The target was an SRCR domain-containing protein from Actinomycetes, and the sequence used may represent just one of its domains. Its binding site combined a strand surface of hydrophobic and charged side chains with neighbouring loops carrying cysteines, a tryptophan and several acidic residues.

Target sequence: MNESLPADVADVLAAVLNGDTLAHIALQRQVPHLSVRARCTCGCGTAYFQLDTGKVEAAPTGPGTVVAGEAQLVTEAGECPGEVLVFTQDGYLSWVEVCSWSDDLEVTLAAARHWLRTGS

Starting sequence of the 94-residue minibinder: GLGELRKILSEVLNKEFKSLEEILEYVRRIEKIVEKAEDKKELEEMEELTIEIAMVFMKKANFPGVSPEEMHRNYATIRDGLKPIFKLIKEKLQ

In silico complex, binder last:
């Protein structure tokens, strides 16, 4: 039921929230109810979510804004040009952020689908 | 050198940042450390440490009461501070 999620968002959420923790399991249950309300204006693909909190339970990520998922980006050449962060607000998926520090590589959420590394 | 960067990593891991400026002060400290470094092996390790520190900055830049859109702008500011550092490392490693 993720028909409204763009493929880059869906793929990244699936890859980043793939842990066996109660938090990741609960967040995955939110994904079918998720839609993208907006994207950043810079073109990186950072996506802001909308979710009817009356339809799903909050995940146990704690109050306020929390980083619920993080993945380092690693290119085929072995460079780390950035990372992806998945944020929750009061236990609900809130946005996915593409963080970049490369001056030569265009780091987008679409490119991140191919560079995800969720651990060391 | 590397000891200075390891000290910064320890500091930022234990610090609760209250503002973007506190993060940017660390970015400036990192840049000065990298500027002084010349050893190629040392610079490679500095790159790895700076990536670790950058990831800590991104996780801790989620200040209370700011919108996701404002946080994205904060991340862009941190990114802009970090890019010259990584460029300098790459130039020195050539």
């Amino acid at each position: 039921m993720n028909e409204s999620l763009p493929a880059d968002v869906a793929d990244v959420l699936a890859a980043v929230l793939n842990g066996d923790t109660l938090a990741h399991i609960a967040l995955q249950r939110q994904v079918p109810h998720l839609s993208v309300r907006a994207r950043c204006t810079c073109g990186c693909g950072t996506a802001y979510f909308q979710l009817d909190t009356g339809k799903v339970e909050a995940a146990p990520t704690g109050p306020g804004t929390v980083v619920a998922g993080e993945a380092q980006l690693v290119t085929e050449a072995g460079e780390c040009p950035g990372e992806v962060l998945v944020f929750t607000q009061d236990g609900y998926l809130s946005w996915v952020e593409v963080c970049s520090w490369s001056d030569d590589l265009e780091v987008t959420l679409a490119a991140a689908r191919h560079w995800l590394r969720t651990g060391s | 050198g590397l000891g200075e960067l390891r000290k910064i990593l320890s500091e930022v891991l234990n610090k609760e940042f209250k503002s973007l400026e506190e993060i940017l002060e660390y970015v400036r400290r990192i840049e000065k450390i990298v500027e002084k470094a010349e050893d190629k092996k040392e610079l490679e390790e500095m790159e790895e440490l700076t990536i670790e520190i950058a990831m800590v900055f991104m996780k801790k830049a989620n200040f209370p009461g700011v919108s996701p859109e404002e946080m994205h702008r904060n991340y862009a500011t941190i990114r802009d501070g970090l890019k010259p550092i990584f460029k300098l490392i790459k130039e020195k490693l050539q």

The binder met this site with helix 3, helix 4 and the loop between them. Each variant was made from, and compared with, the best design so far, called the template. All structures, and all gains, losses and ties, were computed rather than measured.

The first variant changed Ala54 to Lys and Lys59 to Leu in helix 3. Ala54 had rested against target Trp101, while Lys59 had formed a salt bridge with target Glu70. The pair came out behind in the prediction. Lys54 kept the tryptophan contact and paired with target Glu83, but Leu59 touched only target Val67. The new salt bridge may not have made up for the lost one.

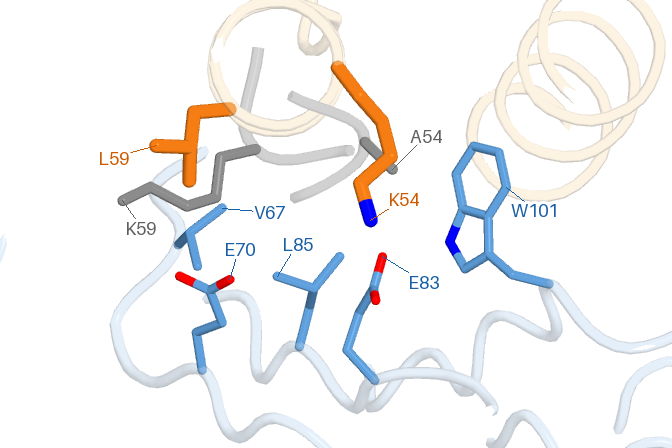
Ala54 to Lys and Lys59 to Leu near target Glu70, Glu83 and Trp101, with old side chains gray, new ones orange and target residues blue. Each close-up shows one of several predicted models, with close polar atoms joined by dashes; the description keeps to bonds found in a majority of the models.

In helix 4, Phe86 to Asn and Lys87 to Arg replaced residues lying against target Trp101 and Asp103, respectively. The result was a predicted loss. Asn86 hydrogen-bonded to the backbone of Trp101, and Arg87 formed a salt bridge with Asp103. These polar contacts were probably a poor trade for an aromatic ring covering the tryptophan.

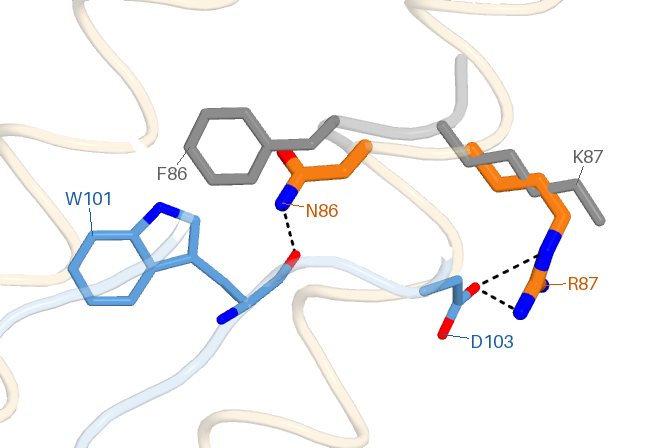
Phe86 to Asn and Lys87 to Arg beside target Trp101 and Asp103.

The same neighbours of target Trp101 and Asp103 were then changed differently, Phe86 to Thr and Lys87 to Tyr. This was expected to hurt. Thr86 only grazed the tryptophan, and Tyr87 found no lasting partner, so both positions seemed to surrender contacts for little return.

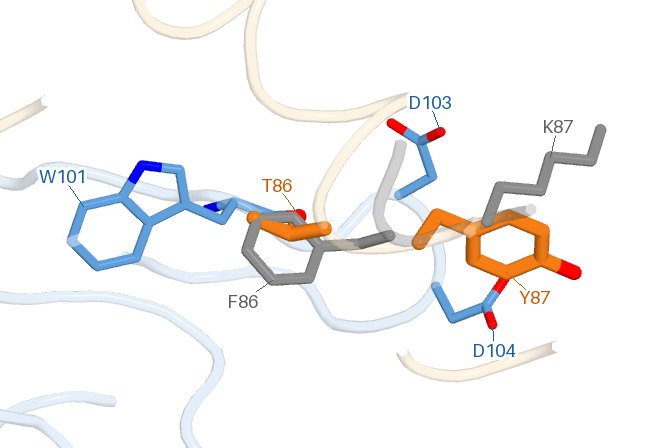
Phe86 to Thr and Lys87 to Tyr with target Trp101, Asp103 and Asp104.

Pro68 to Asp came with Tyr75 to Val. In helix 4, Pro68 had sat against target Tyr48 and Trp95, and Tyr75 had spanned target Phe87, Glu97 and Cys99. The prediction put this variant behind. Asp68 hydrogen-bonded to target Thr65 and Ser94 but left Tyr48, and Val75 reached only Glu97. Binder Glu69 also lost its salt bridge to target Arg37. Thinner coverage of the strands was a likely cause.

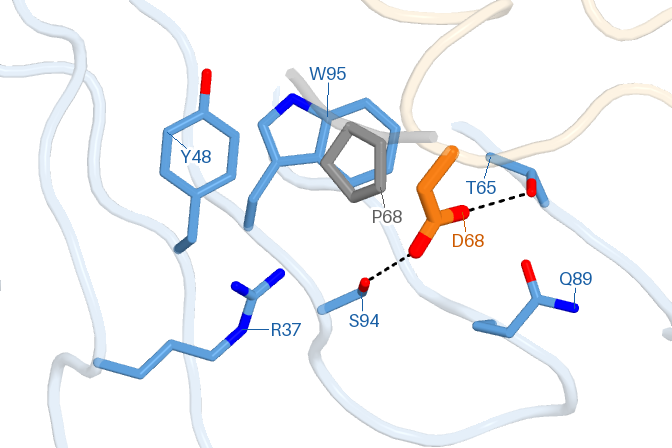
Pro68 to Asp among target Tyr48, Thr65, Ser94 and Trp95.

Met58 to Lys altered a helix 3 residue touching target Cys99 and Trp101, while Tyr75 to Gln removed the ring over target Phe87, Glu97 and Cys99. A large predicted loss followed. Lys58 kept both of the methionine's partners, whereas Gln75 retained only Glu97. Placing a charge in a largely nonpolar spot may have compounded the lost packing, though the two effects could not be separated.

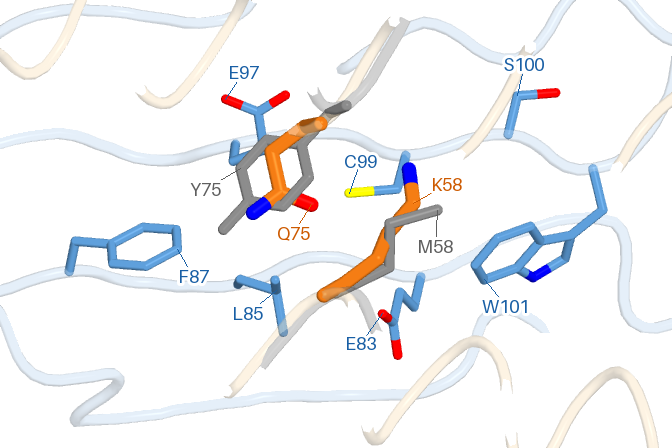
Met58 to Lys and Tyr75 to Gln near target Phe87, Glu97, Cys99 and Trp101.

Met58 to Ala was paired with Lys59 to Arg, changing the contact with target Cys99 and Trp101 and the salt bridge to target Glu70. The variant came out about level in the prediction and was not carried forward. Ala58 scarcely reached the target, while Arg59 preserved the bridge. This suggested that either positive residue could serve at 59, and that the methionine's bulk was dispensable in this pairing.

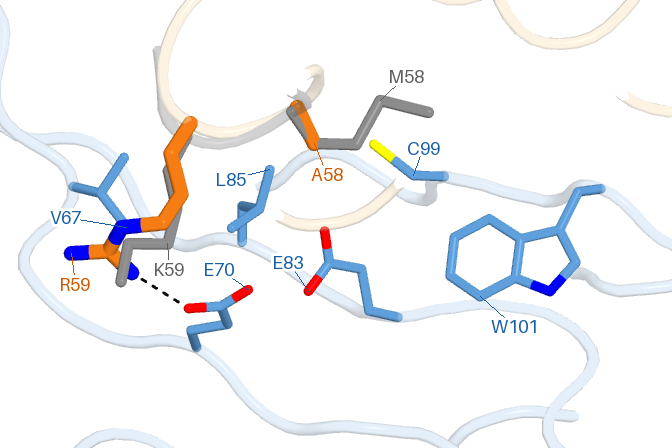
Met58 to Ala and Lys59 to Arg with target Glu70, Cys99 and Trp101.

Next came Pro68 to Ala, facing target Tyr48 and Trp95, and Phe86 to Tyr, facing target Trp101. Together they were expected to hurt badly. Both new residues kept those partners, and although binder Ile51 and Lys59 lost some packing, the contacts did not explain so large a drop. Proline's rigid backbone may have mattered, or the added hydroxyl may have been costly to bury.

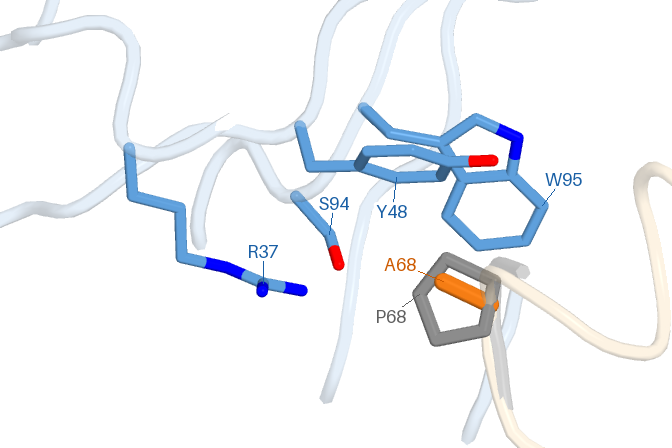
Pro68 to Ala beside target Tyr48 and Trp95.

Glu69 to Val was combined with Tyr75 to Lys. Glu69 had paired with target Arg37 and touched target Tyr48, while Tyr75 had covered target Phe87, Glu97 and Cys99. This variant fell far behind in the prediction. The binder could not be placed reliably on the target, so no new contacts could be read. Removing a salt bridge and a broad ring together plausibly left helix 4 poorly anchored.

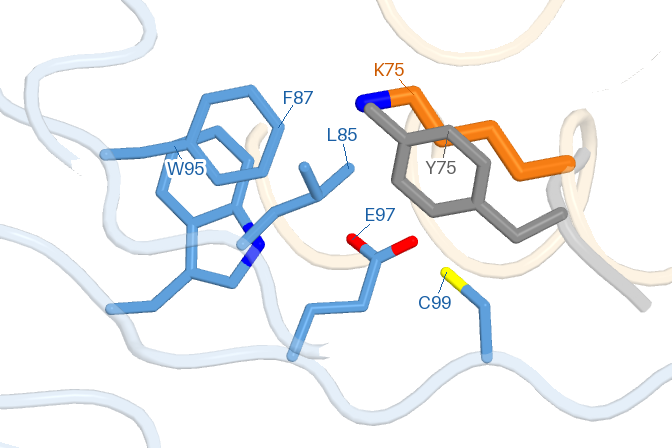
Tyr75 to Lys with target Phe87, Glu97 and Cys99.

Ile51 to Leu changed the helix 3 contact with target Cys80, and Glu69 to Leu changed the partner of target Arg37 and Tyr48. The predicted loss was large. Leu51 lay against target Trp101 instead, while Leu69 merely brushed Tyr48. A leucine cannot balance arginine's charge, which offered one likely reason, although the shift at position 51 could also have contributed.

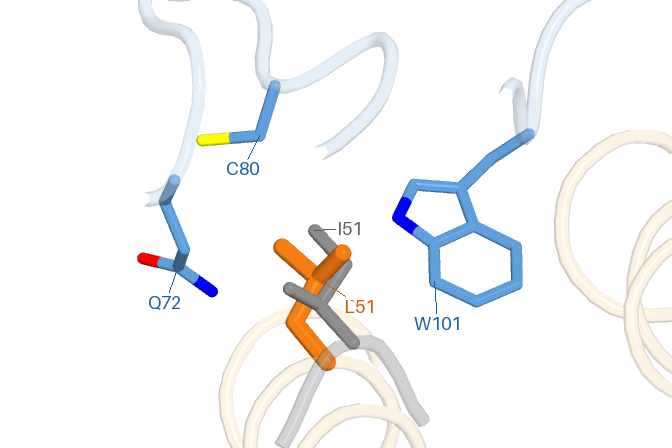
Ile51 to Leu near target Gln72, Cys80 and Trp101.

Another variant joined Ile51 to Tyr with Lys59 to Ser, at the positions meeting target Cys80 and Glu70. It came out well behind in the prediction. Tyr51 settled against target Glu83 and Trp101, and Ser59 made only glancing contact with target Val67. Extra packing apparently failed to replace the original loop contact and salt bridge.

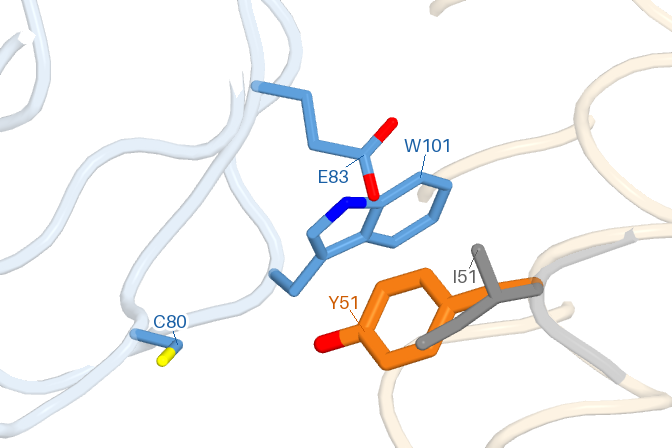
Ile51 to Tyr near target Cys80, Glu83 and Trp101, with the old binder overlaid on the new pose.

Tyr75 to Arg and Arg79 to Val altered successive turns of helix 4. Tyr75 had lain across target Phe87, Glu97 and Cys99, and Arg79 against target Ser100. This was a predicted gain, and both substitutions entered the template. Arg75 kept all the tyrosine's partners and added a salt bridge to Glu97, while Val79 touched target Ser100 and Trp101. Arginine's long chain and flat, charged tip probably supplied packing and charge pairing together, in a way lysine may not. Elsewhere, binder Asn62 lost its hydrogen bond to the backbone of target Thr65.

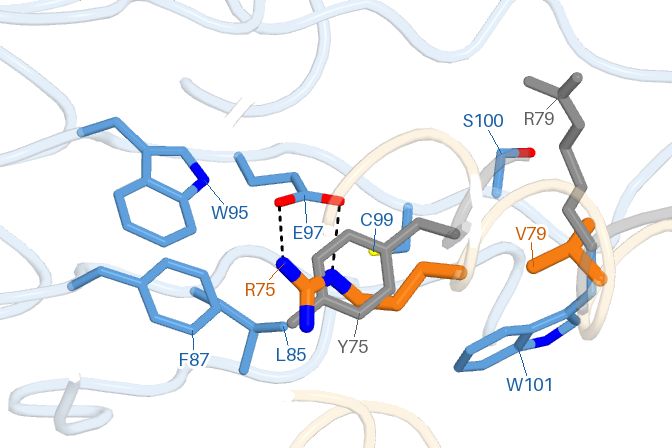
Tyr75 to Arg and Arg79 to Val with target Phe87, Glu97, Ser100 and Trp101.

On this template, Asn62 to Ser accompanied Phe86 to Val. Asn62, in the connecting loop, had only skimmed target Val67 and Phe87, whereas Phe86 still leaned on target Trp101. The pair was expected to hurt. Ser62 reached target Thr65, but Val86 hardly met the tryptophan, again suggesting that a short side chain could not replace the ring.

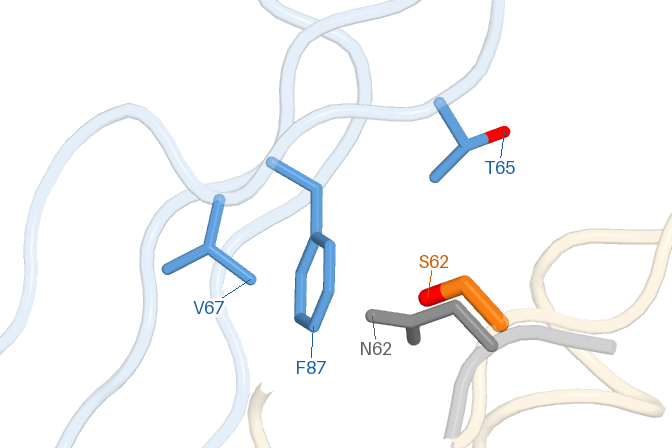
Asn62 to Ser beside target Thr65, Val67 and Phe87.

Ile51 to Lys and Lys59 to Met replaced, respectively, the neighbour of target Cys80 and the residue spanning target Val67 and Glu70. A predicted loss resulted. Lys51 had no consistent partner, Met59 kept only Val67, and binder Met55 lost its strand contacts. As with leucine and serine at 59, the missing charge opposite Glu70 was a plausible contributor.

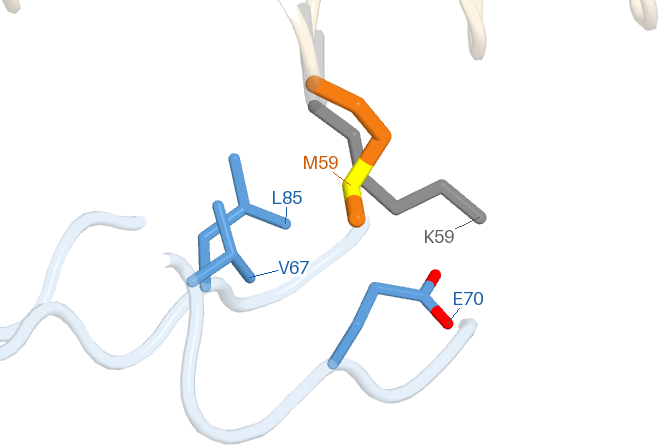
Lys59 to Met near target Val67, Glu70 and Leu85.

Pro68 to Val was tried with His72 to Trp. Pro68 had touched target Tyr48 and Trp95, while His72 had nestled against target Cys40 and Thr46 and hydrogen-bonded to target Glu97. The prediction placed the variant far behind. Val68 kept only Trp95, Trp72 touched Glu97 without the hydrogen bond, and binder Glu69 parted from target Arg37. The larger ring may have fitted poorly, or losing proline may have disturbed this end of the helix.

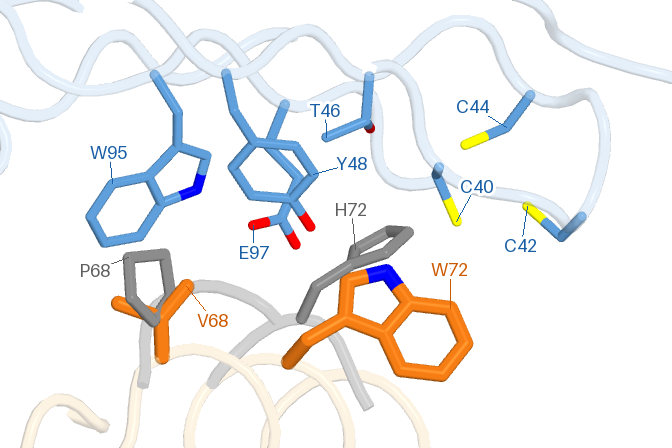
Pro68 to Val and His72 to Trp among target Cys40, Thr46, Tyr48, Trp95 and Glu97.

Met71 to Ser and Lys87 to Arg both lay in helix 4. Met71 had contacted target Thr65 and Trp95, while Lys87 had no stable partner in this template. The variant came out ahead in the prediction, and both substitutions were kept. Ser71 still touched Trp95, Arg87 paired with target Asp103, and binder Asn62 regained its hydrogen bond to Thr65. The smaller serine may have let the loop settle. Arg87 had formed the same bridge alongside Phe86 to Asn, where losing the ring perhaps masked any benefit.

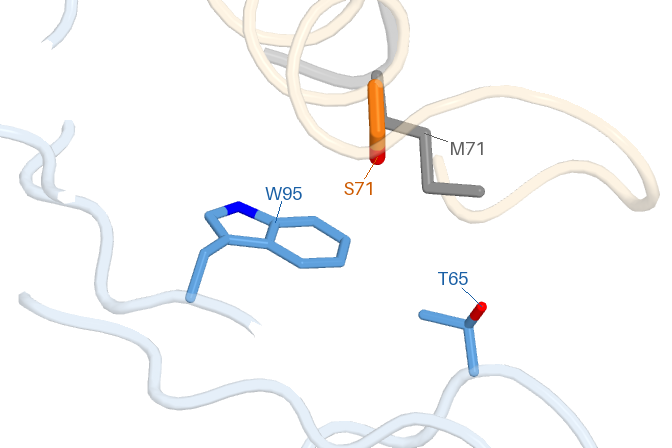
Met71 to Ser with target Thr65 and Trp95.

Ile51 to Val and Lys83 to Arg were conservative substitutions, the first facing target Cys80 and the second target Trp101 and Asp103. The prediction was essentially a tie, leaving the template unchanged. Val51 kept its contact, and Arg83 added a salt bridge to Asp103 and a hydrogen bond to the backbone of target Ser100. Such bonds compete with water, which might explain why they brought no clear advantage.

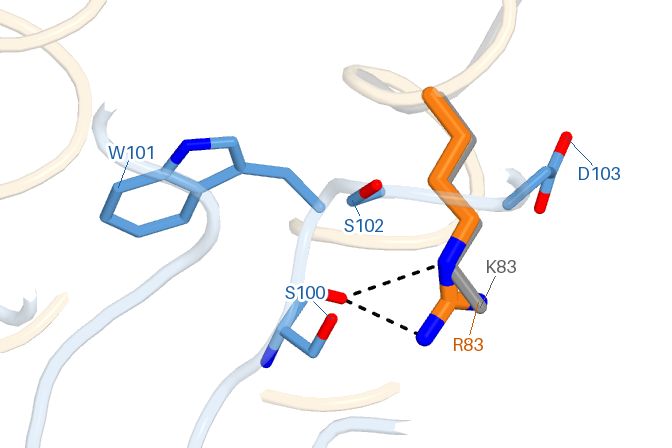
Lys83 to Arg beside target Ser100, Trp101 and Asp103.

Met58 to Tyr and Val79 to Ile enlarged two side chains. Met58 had been touching target Glu83 and Cys99, and Val79 target Ser100 and Trp101. The combination was expected to hurt. Tyr58 added Trp101 to its partners and Ile79 moved onto Cys99, which binder Arg75 no longer reached. Binder Ile51 also left target Cys80. Crowding around Cys99 was a reasonable interpretation.

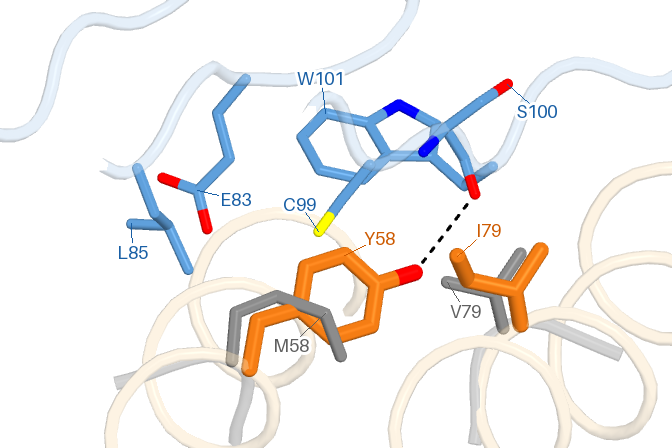
Met58 to Tyr and Val79 to Ile near target Glu83, Cys99, Ser100 and Trp101.

Asn62 to Leu was made together with Val79 to Gly. Asn62 had hydrogen-bonded to the backbone of target Thr65, and Val79 had rested on target Ser100 and Trp101. The pair gave a predicted gain and was carried forward. Leu62 gave up the hydrogen bond but lay against Thr65 and target Phe87. Gly79 made little contact, while binder Met58 and Leu82 now reached Trp101. Leucine probably suited the nonpolar patch, and removing the side chain at 79 may have let its neighbours close around the tryptophan.

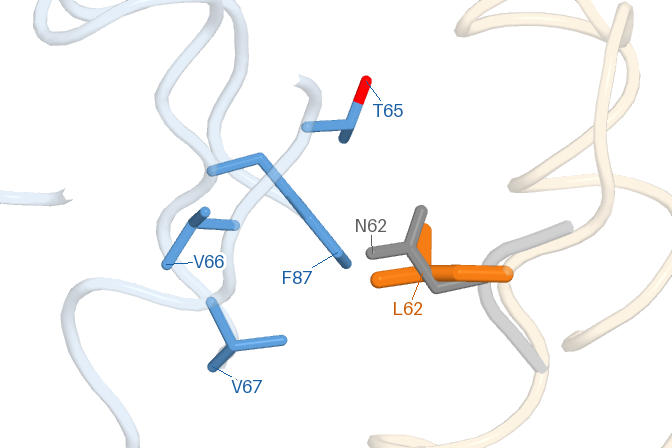
Asn62 to Leu with target Thr65, Val67 and Phe87.

That variant was the best overall and came out far ahead of the start in the prediction. It differed from the start by Asn62 to Leu, Met71 to Ser, Tyr75 to Arg, Arg79 to Gly and Lys87 to Arg.

Final sequence: GLGELRKILSEVLNKEFKSLEEILEYVRRIEKIVEKAEDKKELEEMEELTIEIAMVFMKKALFPGVSPEESHRNRATIGDGLKPIFRLIKEKLQ

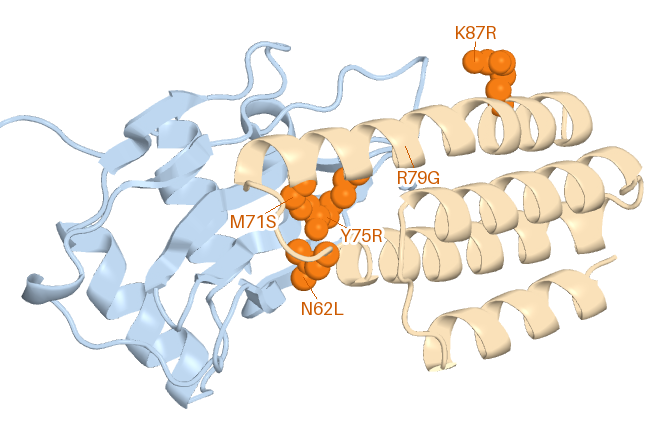
The final complex, with the target pale blue, the binder pale orange and side chains that differ from the start as orange spheres.

Taken together, the predictions favored a binder that covered the target's aromatic residues and met its acids with positive charges. Because substitutions always came in pairs, each preference at a single position remained an inference. Target Trp101 was best surrounded by binder Ala54, Met58, Leu82, Lys83 and Phe86, with a small residue at 79. The favored charges were Lys or Arg at 59 for target Glu70, Arg at 75 for target Glu97 and Arg at 87 for target Asp103. In the final model, binder Lys90 also paired with target Glu79 and Asp104.

Elsewhere, the predictions favored Ile or Val at 51 against target Cys80, Leu62 against target Phe87, Pro68 and a small Ser71 against target Trp95, Glu69 opposite target Arg37, and His72 hydrogen-bonded to target Glu97. They weighed against removing the charges at binder positions 59 and 69, replacing Pro68 or Phe86, putting Val, Gln or Lys at 75, adding charge at 58, or adding bulk at 58 and 72. New polar contacts were seldom expected to help when they came at the cost of packing against the target's aromatic rings.